Mutations in a nanobody designed against alkaline shock protein 23

A phenylalanine on one helix of alkaline shock protein 23 from Bacillales marks the site studied here, where exposed hydrophobic side chains lie among charged residues and loops. All complexes are computed models, and every effect on binding is judged from those models rather than measured.

Target sequence: MVEAIKNNEVEVHKNSLTFDDQVIKKITGIAANDVDGILALEGGFISGLTDKFKSKGDITKGINVEVGEKQVAIDLVATVEYGKSIPAIFEAVVAKIEGAIAQMTGLQVVEVNLNVSDVKTKREFESEIASKAEPVESGRVS

Starting nanobody sequence: QVQLQESGGGLVQAGGSLRLSCAASGNIFSLGLMGWYRQAPGKEREFVAAIKRSGNTFYADSVKGRFTISRDNAKNTVYLQMNSLKPEDTAVYYCASLSSGYWGQGTQVTVSS

The two are predicted to dock like this:
């Protein structure tokens, strides 16, 4: 390690700001879920409702990131709503993610890839939410 | 960690209206899909309504046209406007963060005939 040289009236301080992948994934997940037409990200669906009081959903499922010192690449997998323009959803997702990442972290998003793994009607999604809320048979509750 | 607190429950006559509120606090990153569920005595908990952060809404068939879910993202609060209430709407109403699996403690709604 090179020690700071104060004789030249130069003081070198090493301050750094870094972001764990999980932080970038959370920002990304919130931003993507704010887009009309995104029903769910892969694995971000309501898994916790089958274990009524103990399960946690994970908003970062279906999100992979590559985080560098200045740049981020993002891969998403999502279920979209039938009848919405998927290209328009994609453009909105990119804009929301780029804006959120830049504003909160100062990193530049250089790539966003969206894989649409499923398309569901609003009614299909409502039925899934309703069925996952039903109690499971259990002798134990928290 | 997210904490959810319901309010606005109470006793109301059939045909009346009631507005429930759900205030969220803590780690707000978990608030993507929020919703209301209800459980009547001796019955299973059932879905009522849900809303995405975008404002997109989803309803159970039994409440469509009578209930309206909304949210104020700046206040981290979700609302359920219940109109044309019926005795069968009597239940404990729970707020939930469906994307993260957190639940509130519930608020009682009783609709008298």
């Amino acid at each position: 390690m090179v020690e700071a040289i104060k004789n030249n009236e130069v003081e070198v301080h090493k301050n750094s700001l870094t972001f764990d992948d999980q932080v970038i994934k959370k920002i990304t997940g919130i931003a993507a879920n704010d887009v009309d037409g995104i029903l769910a990200l892969e694995g971000g669906f309501i898994s916790g409702l089958t274990d009524k009081f103990k399960s946690k959903g994970d908003i970062t499922k279906g999100i992979n990131v590559e985080v560098g010192e200045k740049q981020v690449a993002i891969d998403l997998v999502a279920t979209v709503e039938y009848g919405k323009s998927i290209p328009a959803i994609f453009e909105a997702v990119v804009a929301k993610i780029e804006g959120a990442i830049a504003q909160m972290t100062g990193l530049q998003v250089v790539e966003v890839n969206l894989n649409v793994s499923d398309v569901k009607t609003k009614r299909e999604f409502e039925s899934e939410i309703a069925s996952k809320a039903e109690p499971v048979e259990s002798g134990r509750v928290s | 960690q997210v904490q959810l607190q319901e309010s606005g429950g109470g006793l109301v006559q059939a045909g009346g209206s009631l507005r429930l509120s759900c205030a969220a606090s803590g780690n707000i990153f978990s608030l993507g899909l929020m919703g209301w569920y209800r459980q009547a005595p001796g019955k299973e908990r059932e879905f009522v309504a849900a809303i995405k952060r975008s404002g997109n809404t989803f309803y159970a068939d039994s409440v469509k046209g009578r209930f309206t879910i909304s949210r104020d993202n700046a206040k981290n609060t979700v609302y359920l406007q219940m109109n044309s209430l019926k005795p069968e709407d009597t239940a404990v109403y729970y707020c939930a963060s469906l994307s993260s699996g957190y639940w509130g403690q519930g608020t009682q709604v009783t609709v008298s005939s």

Both chains are numbered sequentially, without an antibody numbering scheme. Mutations always refer to the binder, and each variant is compared with the parent sequence, the best design up to that point. Initially, binder CDR1 reaches the target helix bearing K26 and I30, CDR2 stretches from target N33 and L39 to the helix bearing F125, and CDR3 touches target L49 and I129.

The variant with A50G in CDR2 and L98H in CDR3 is predicted to bind more weakly. Binder A50 only grazes target I129, whereas L98 rests against target L49 and I129. A polar histidine may suit that hydrophobic surface poorly, but the variant has no reliable model to show this.

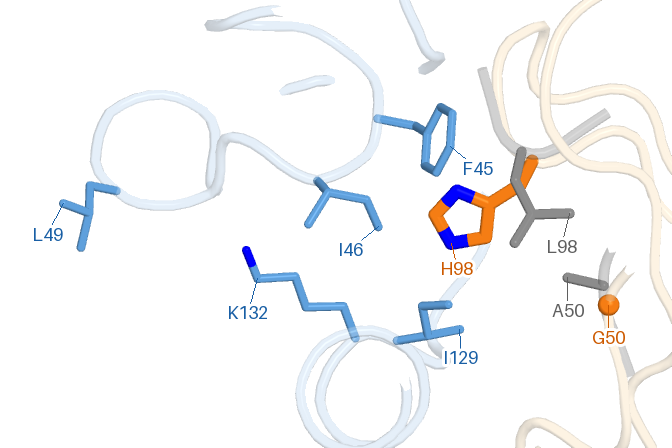
L98H and A50G near target L49 and I129, with old side chains gray, new ones orange and target residues blue. Here and below, any dashes link polar atoms that lie close in one sampled model; the discussion ignores those that don't recur across predictions.

Combining A50M with K52V in CDR2 gives a large predicted loss. Binder K52 hydrogen-bonds to target N33 and the backbone of I38 and L39, which a valine side chain cannot do. Methionine also adds bulk near target I129. No dependable pose emerges, and either mutation could be responsible.

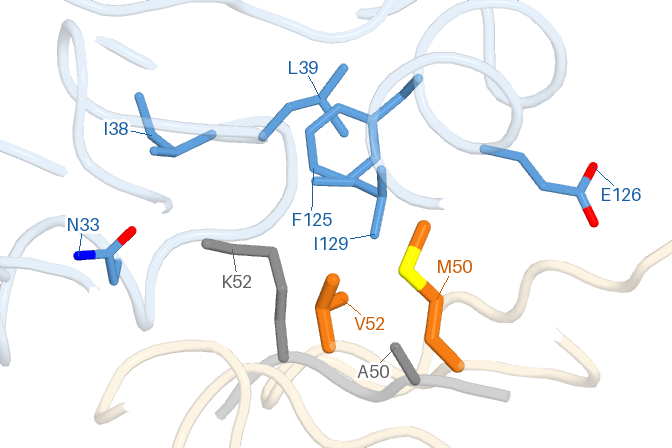
K52V and A50M with target N33, I38, L39 and I129.

F29M in CDR1 with S54R in CDR2 is predicted to weaken binding greatly. The parent's F29 lies on target K26 and I30, and its S54 on target D34. Arginine might seem a natural partner for that aspartate, but no settled complex is obtained. Its bulk, or the loss of the flat ring at position 29, may be the obstacle.

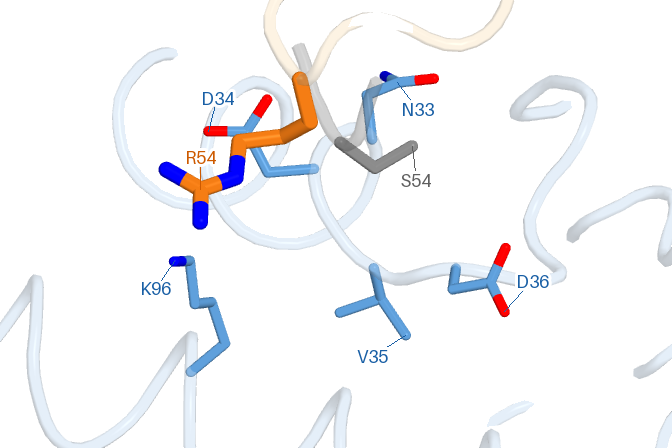
S54R beside target N33, D34 and D36.

L33H in CDR1 and N56H in CDR2 are together predicted to be very harmful. Binder L33 makes nonpolar contact with target I46, F125 and I129, while N56 hydrogen-bonds to target E81 and K122. Histidine may reproduce neither role, although the variant's placement is too uncertain to tell.

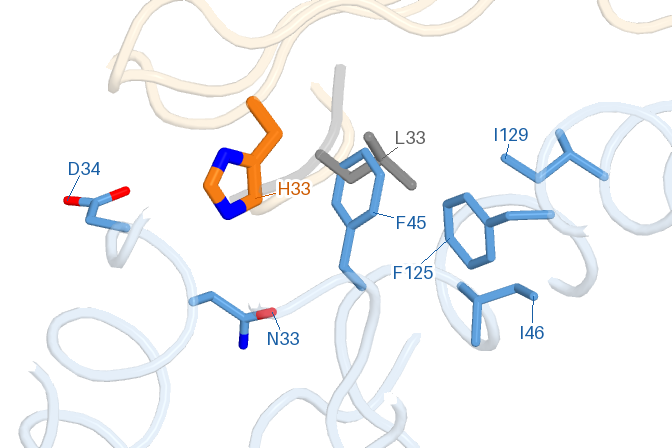
L33H near target I46, F125 and I129.

A large predicted loss follows from N27H, F58D and Y102D, one in each CDR. Binder N27 hardly reaches target K26, and Y102 leans on target K56, but F58 covers target L39, K122, F125 and E126. Aspartate would replace that ring with a negative charge beside a glutamate, a plausible reason why no reliable pose is found.

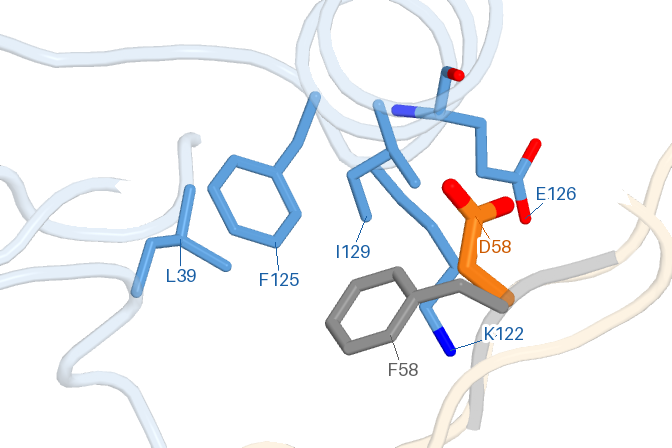
F58D with target L39, K122, F125 and E126, the variant laid onto the earlier design's pose.

K52Y with Y102R is predicted to diminish binding. The new tyrosine keeps a hydrogen bond to the backbone of target L39 and sits against L39, F45 and F125, but gives up the bonds to N33 and I38. The arginine loses the contact with target K56 and finds no lasting partner. The added packing apparently does not repay these losses.

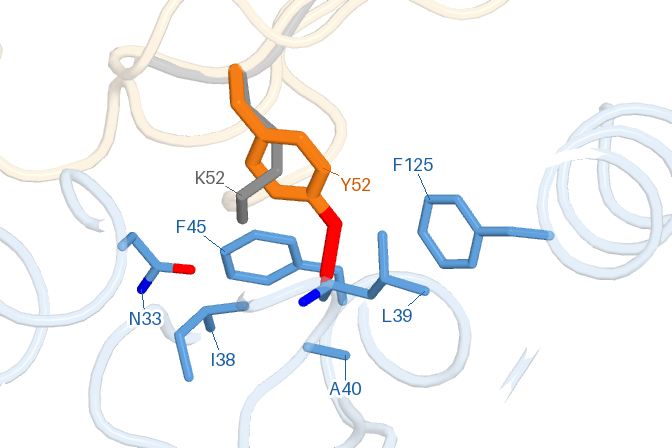
K52Y among target N33, I38, L39, F45 and F125.

The CDR3 pair L98I and S99F is predicted to bind much more tightly. Binder I98 keeps target I129 and exchanges L49 for F45. Where serine only brushed target G57 and D58, F99 settles on target A40 and F45. CDR1 also gains contacts, binder I28 with target I30 and binder F29 with target G29 and I59. Burying more hydrophobic surface probably helps, though the two mutations cannot be separated. Both enter the parent sequence.

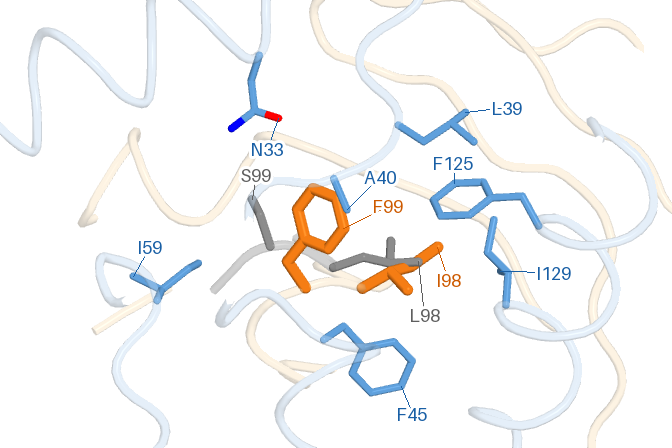
S99F and L98I with target A40, F45 and I129.

Introducing F29Y with R53P in CDR2 is predicted to diminish binding sharply. Binder F29 spreads over target K26, G29, I30, I59, T60 and I63; the tyrosine retains only I30 of these and turns to hydrogen-bond with D34. Proline largely withdraws from the contacts R53 made with target I30 and D34, and neighboring K52 loses its bond to target N33. Proline's rigid backbone may disturb CDR2, so the loss need not come from tyrosine.

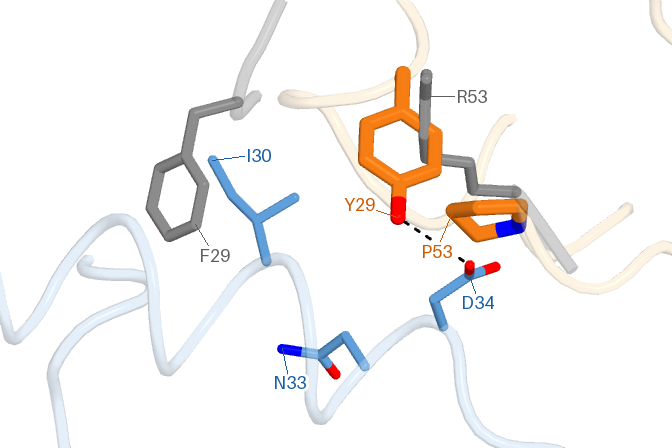
F29Y and R53P near target I30, N33 and D34, with the old binder laid onto the new pose.

K52L plus F58Y yields a predicted loss. Leucine touches target F125 but forfeits all of the lysine's hydrogen bonds. Tyrosine preserves most of the phenylalanine's contacts, apart from target L39. Binder R53 gains a salt bridge to target D34, while binder F29 slips off target I59 and T60. As with the other replacements of K52, the missing hydrogen bonds are a likely cost.

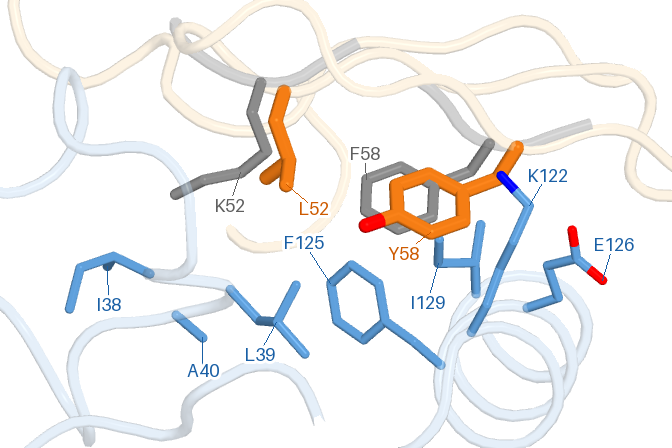
F58Y and K52L with target I38, L39, F125 and E126.

Pairing F29Y with G32L, both in CDR1, is predicted to strengthen binding. Here the tyrosine keeps most of the phenylalanine's footprint and hydrogen-bonds to the backbone of target I59. Leucine reaches target N33, where glycine had no stable contact, and binder R53 forms a salt bridge with target D34. The effect of F29Y thus appears to depend on its companion. Both mutations are carried forward.

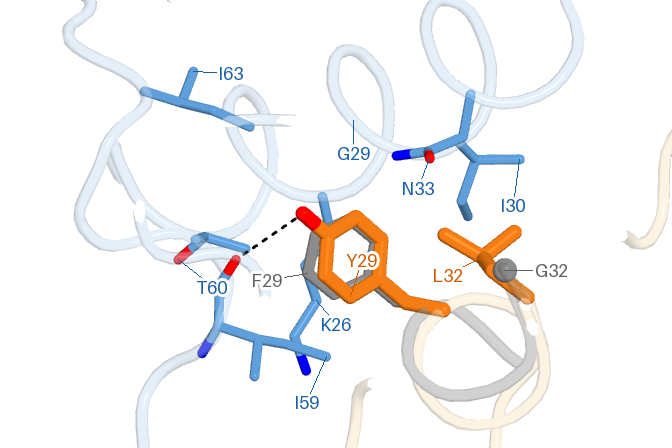
F29Y and G32L with target K26, I30, N33 and I59.

I28T, S54N and S100A together give a predicted gain. Binder T28 touches target I30 as isoleucine did, and A100, like serine, only skims target I46 and I59. The clearest addition is a hydrogen bond from binder N54 to the backbone of target D34, although binder K52 loses one to target N33. The new bond may contribute, but it is not tested alone. All three join the parent sequence.

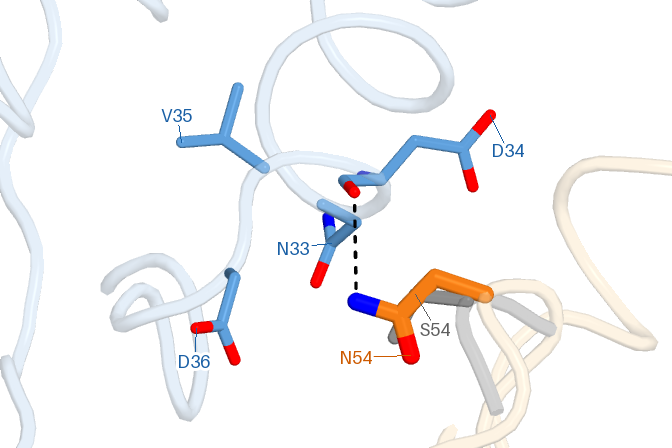
S54N beside target N33, D34 and D36.

The variant carrying F58P, Y59L and F99H is predicted to bind far more weakly, and its position on the target is unresolved. It removes the F58 ring from target F125 and makes the ring on target A40 and F45 more polar. Binder Y59 bonds to target E126 through its backbone, which leucine could still do, but an adjacent proline might distort that segment.

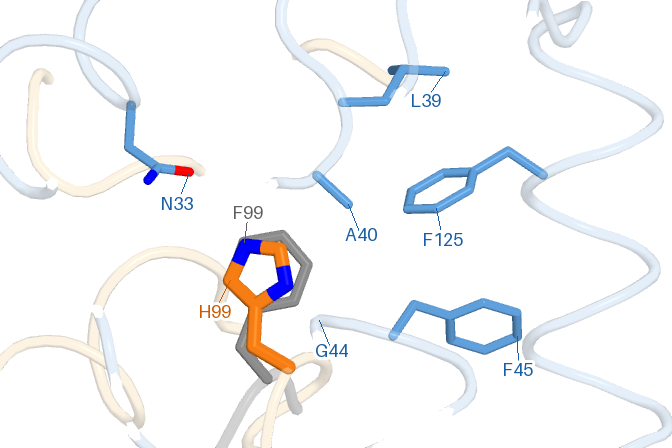
F99H near target A40, G44 and F45.

Y29D with F58S is predicted to be severely harmful. Small polar side chains replace both the ring on target K26, I30 and I59 and the ring on target L39 and F125. Losing so much packing could explain why no convincing complex forms, even with target K26 nearby to attract the aspartate.

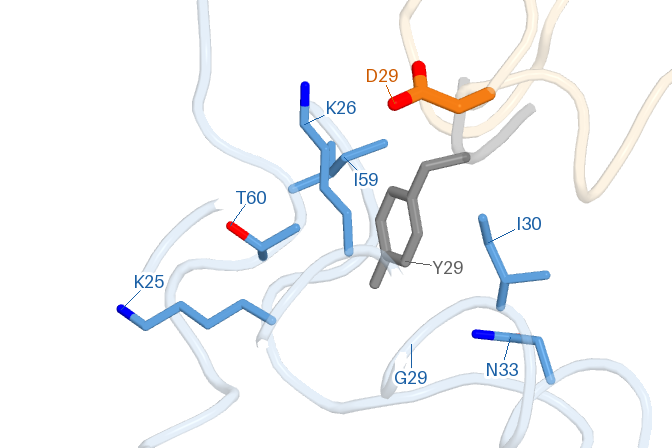
Y29D near target K26, I30 and I59, the variant laid onto the earlier design's pose.

For L32E, F58D and the CDR3 mutation G101F, the result is a large predicted loss. Charges replace binder L32, which lies on target I30 and N33, and F58, beside target E126. Phenylalanine adds bulk where glycine just approaches target I46, L49 and K54. Without a trustworthy pose, their separate effects remain unknown.

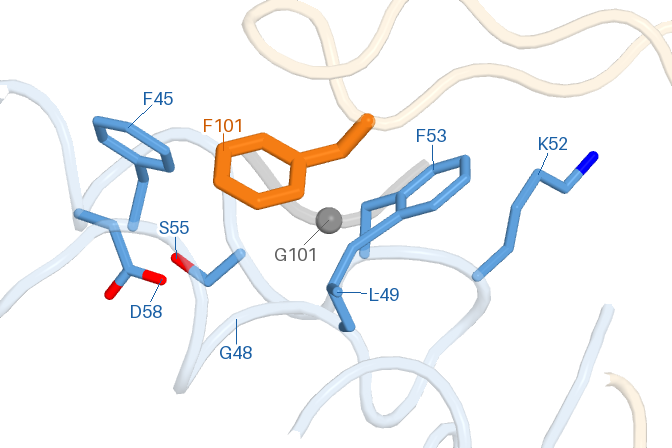
G101F near target F45, L49 and F53.

F58N and Y102L are predicted to weaken binding considerably. Asparagine hydrogen-bonds to target E126 but abandons L39, K122 and F125, and binder L33 also leaves F125. Leucine loses the contact that Y102 makes with target K54 in this parent, and binder W103 parts from target L49. A new hydrogen bond seems a poor substitute for the lost aromatic packing.

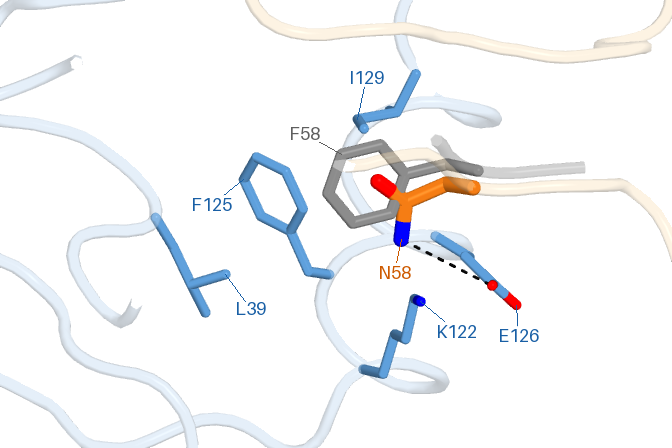
F58N with target L39, K122, F125 and E126.

Changing the parent by N56K, F58S and Y102F is predicted to diminish binding greatly, with no dependable model. Binder N56, now hydrogen-bonded to target D36, becomes a longer, charged residue, while position 102 loses only a hydroxyl. The removal of the F58 ring, shared with several other large predicted losses, is the leading suspect.

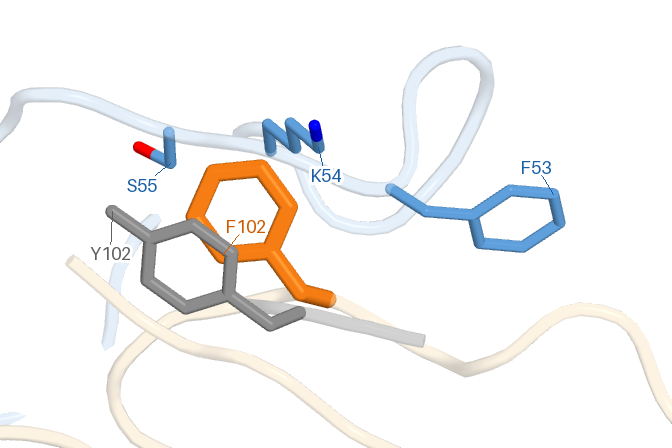
Y102F near target F53, K54 and S55, the variant laid onto the earlier design's pose.

With Y29R, F99H and G101L, the nanobody is predicted to bind much more weakly, and it shifts on the target. Arginine loses the tyrosine's packing and brings a positive charge close to target K26. Histidine gives up target A40, F45 and the backbone bond to I46, while leucine scarcely meets target K54 and K132. Charge repulsion and lost hydrophobic contact probably both contribute.

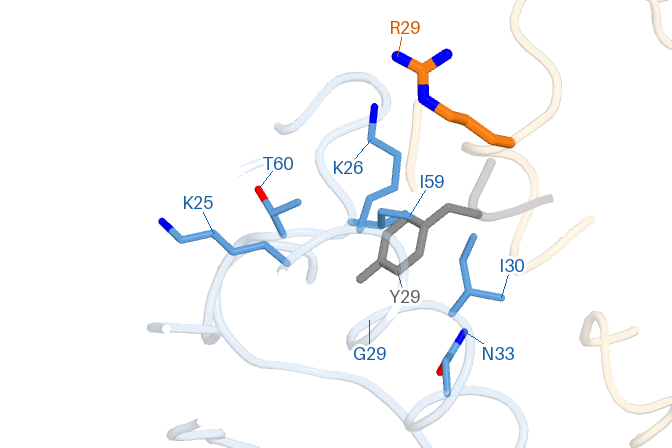
Y29R near target K26, I30 and I59.

The best design overall carries I28T, F29Y, G32L, S54N, L98I, S99F and S100A. It is predicted to bind much more tightly than the starting nanobody, and its interface is modelled with confidence.

Final nanobody sequence: QVQLQESGGGLVQAGGSLRLSCAASGNTYSLLLMGWYRQAPGKEREFVAAIKRNGNTFYADSVKGRFTISRDNAKNTVYLQMNSLKPEDTAVYYCASIFAGYWGQGTQVTVSS

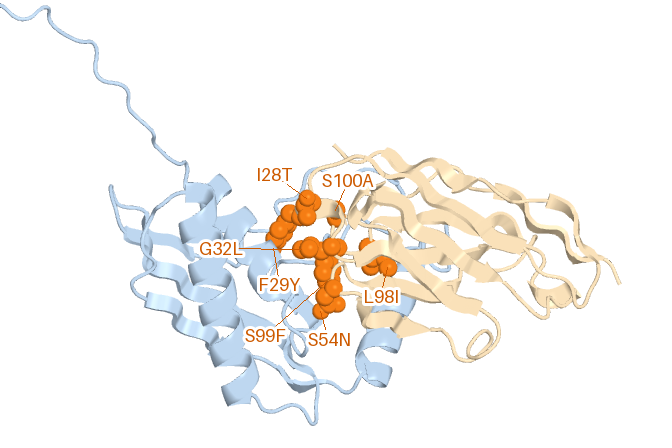
The whole final complex, with the target pale blue, the binder pale orange and side chains that differ from the start as orange spheres.

For this target, the predictions favor aromatic side chains at three binder positions: phenylalanine 58 over target L39 and F125, phenylalanine 99 on target A40 and F45, and tyrosine 29 across target K26, I30 and I59. Aliphatic residues at binder positions 32, 33 and 98 extend the packing to target I30, F125 and I129. In CDR2, the favored polar set is K52 bonding to the backbone of target N33, I38 and L39, with R53 and N54 at target D34 and N56 at target D36.

The predictions disfavor nonaromatic residues at binder position 58, charges at 29, histidine in place of the hydrophobic residues at 33, 98 or 99, proline at 53 or 58, and hydrophobic replacements of K52. Because every variant combines mutations, these preferences are inferred from patterns across variants and not established for single positions.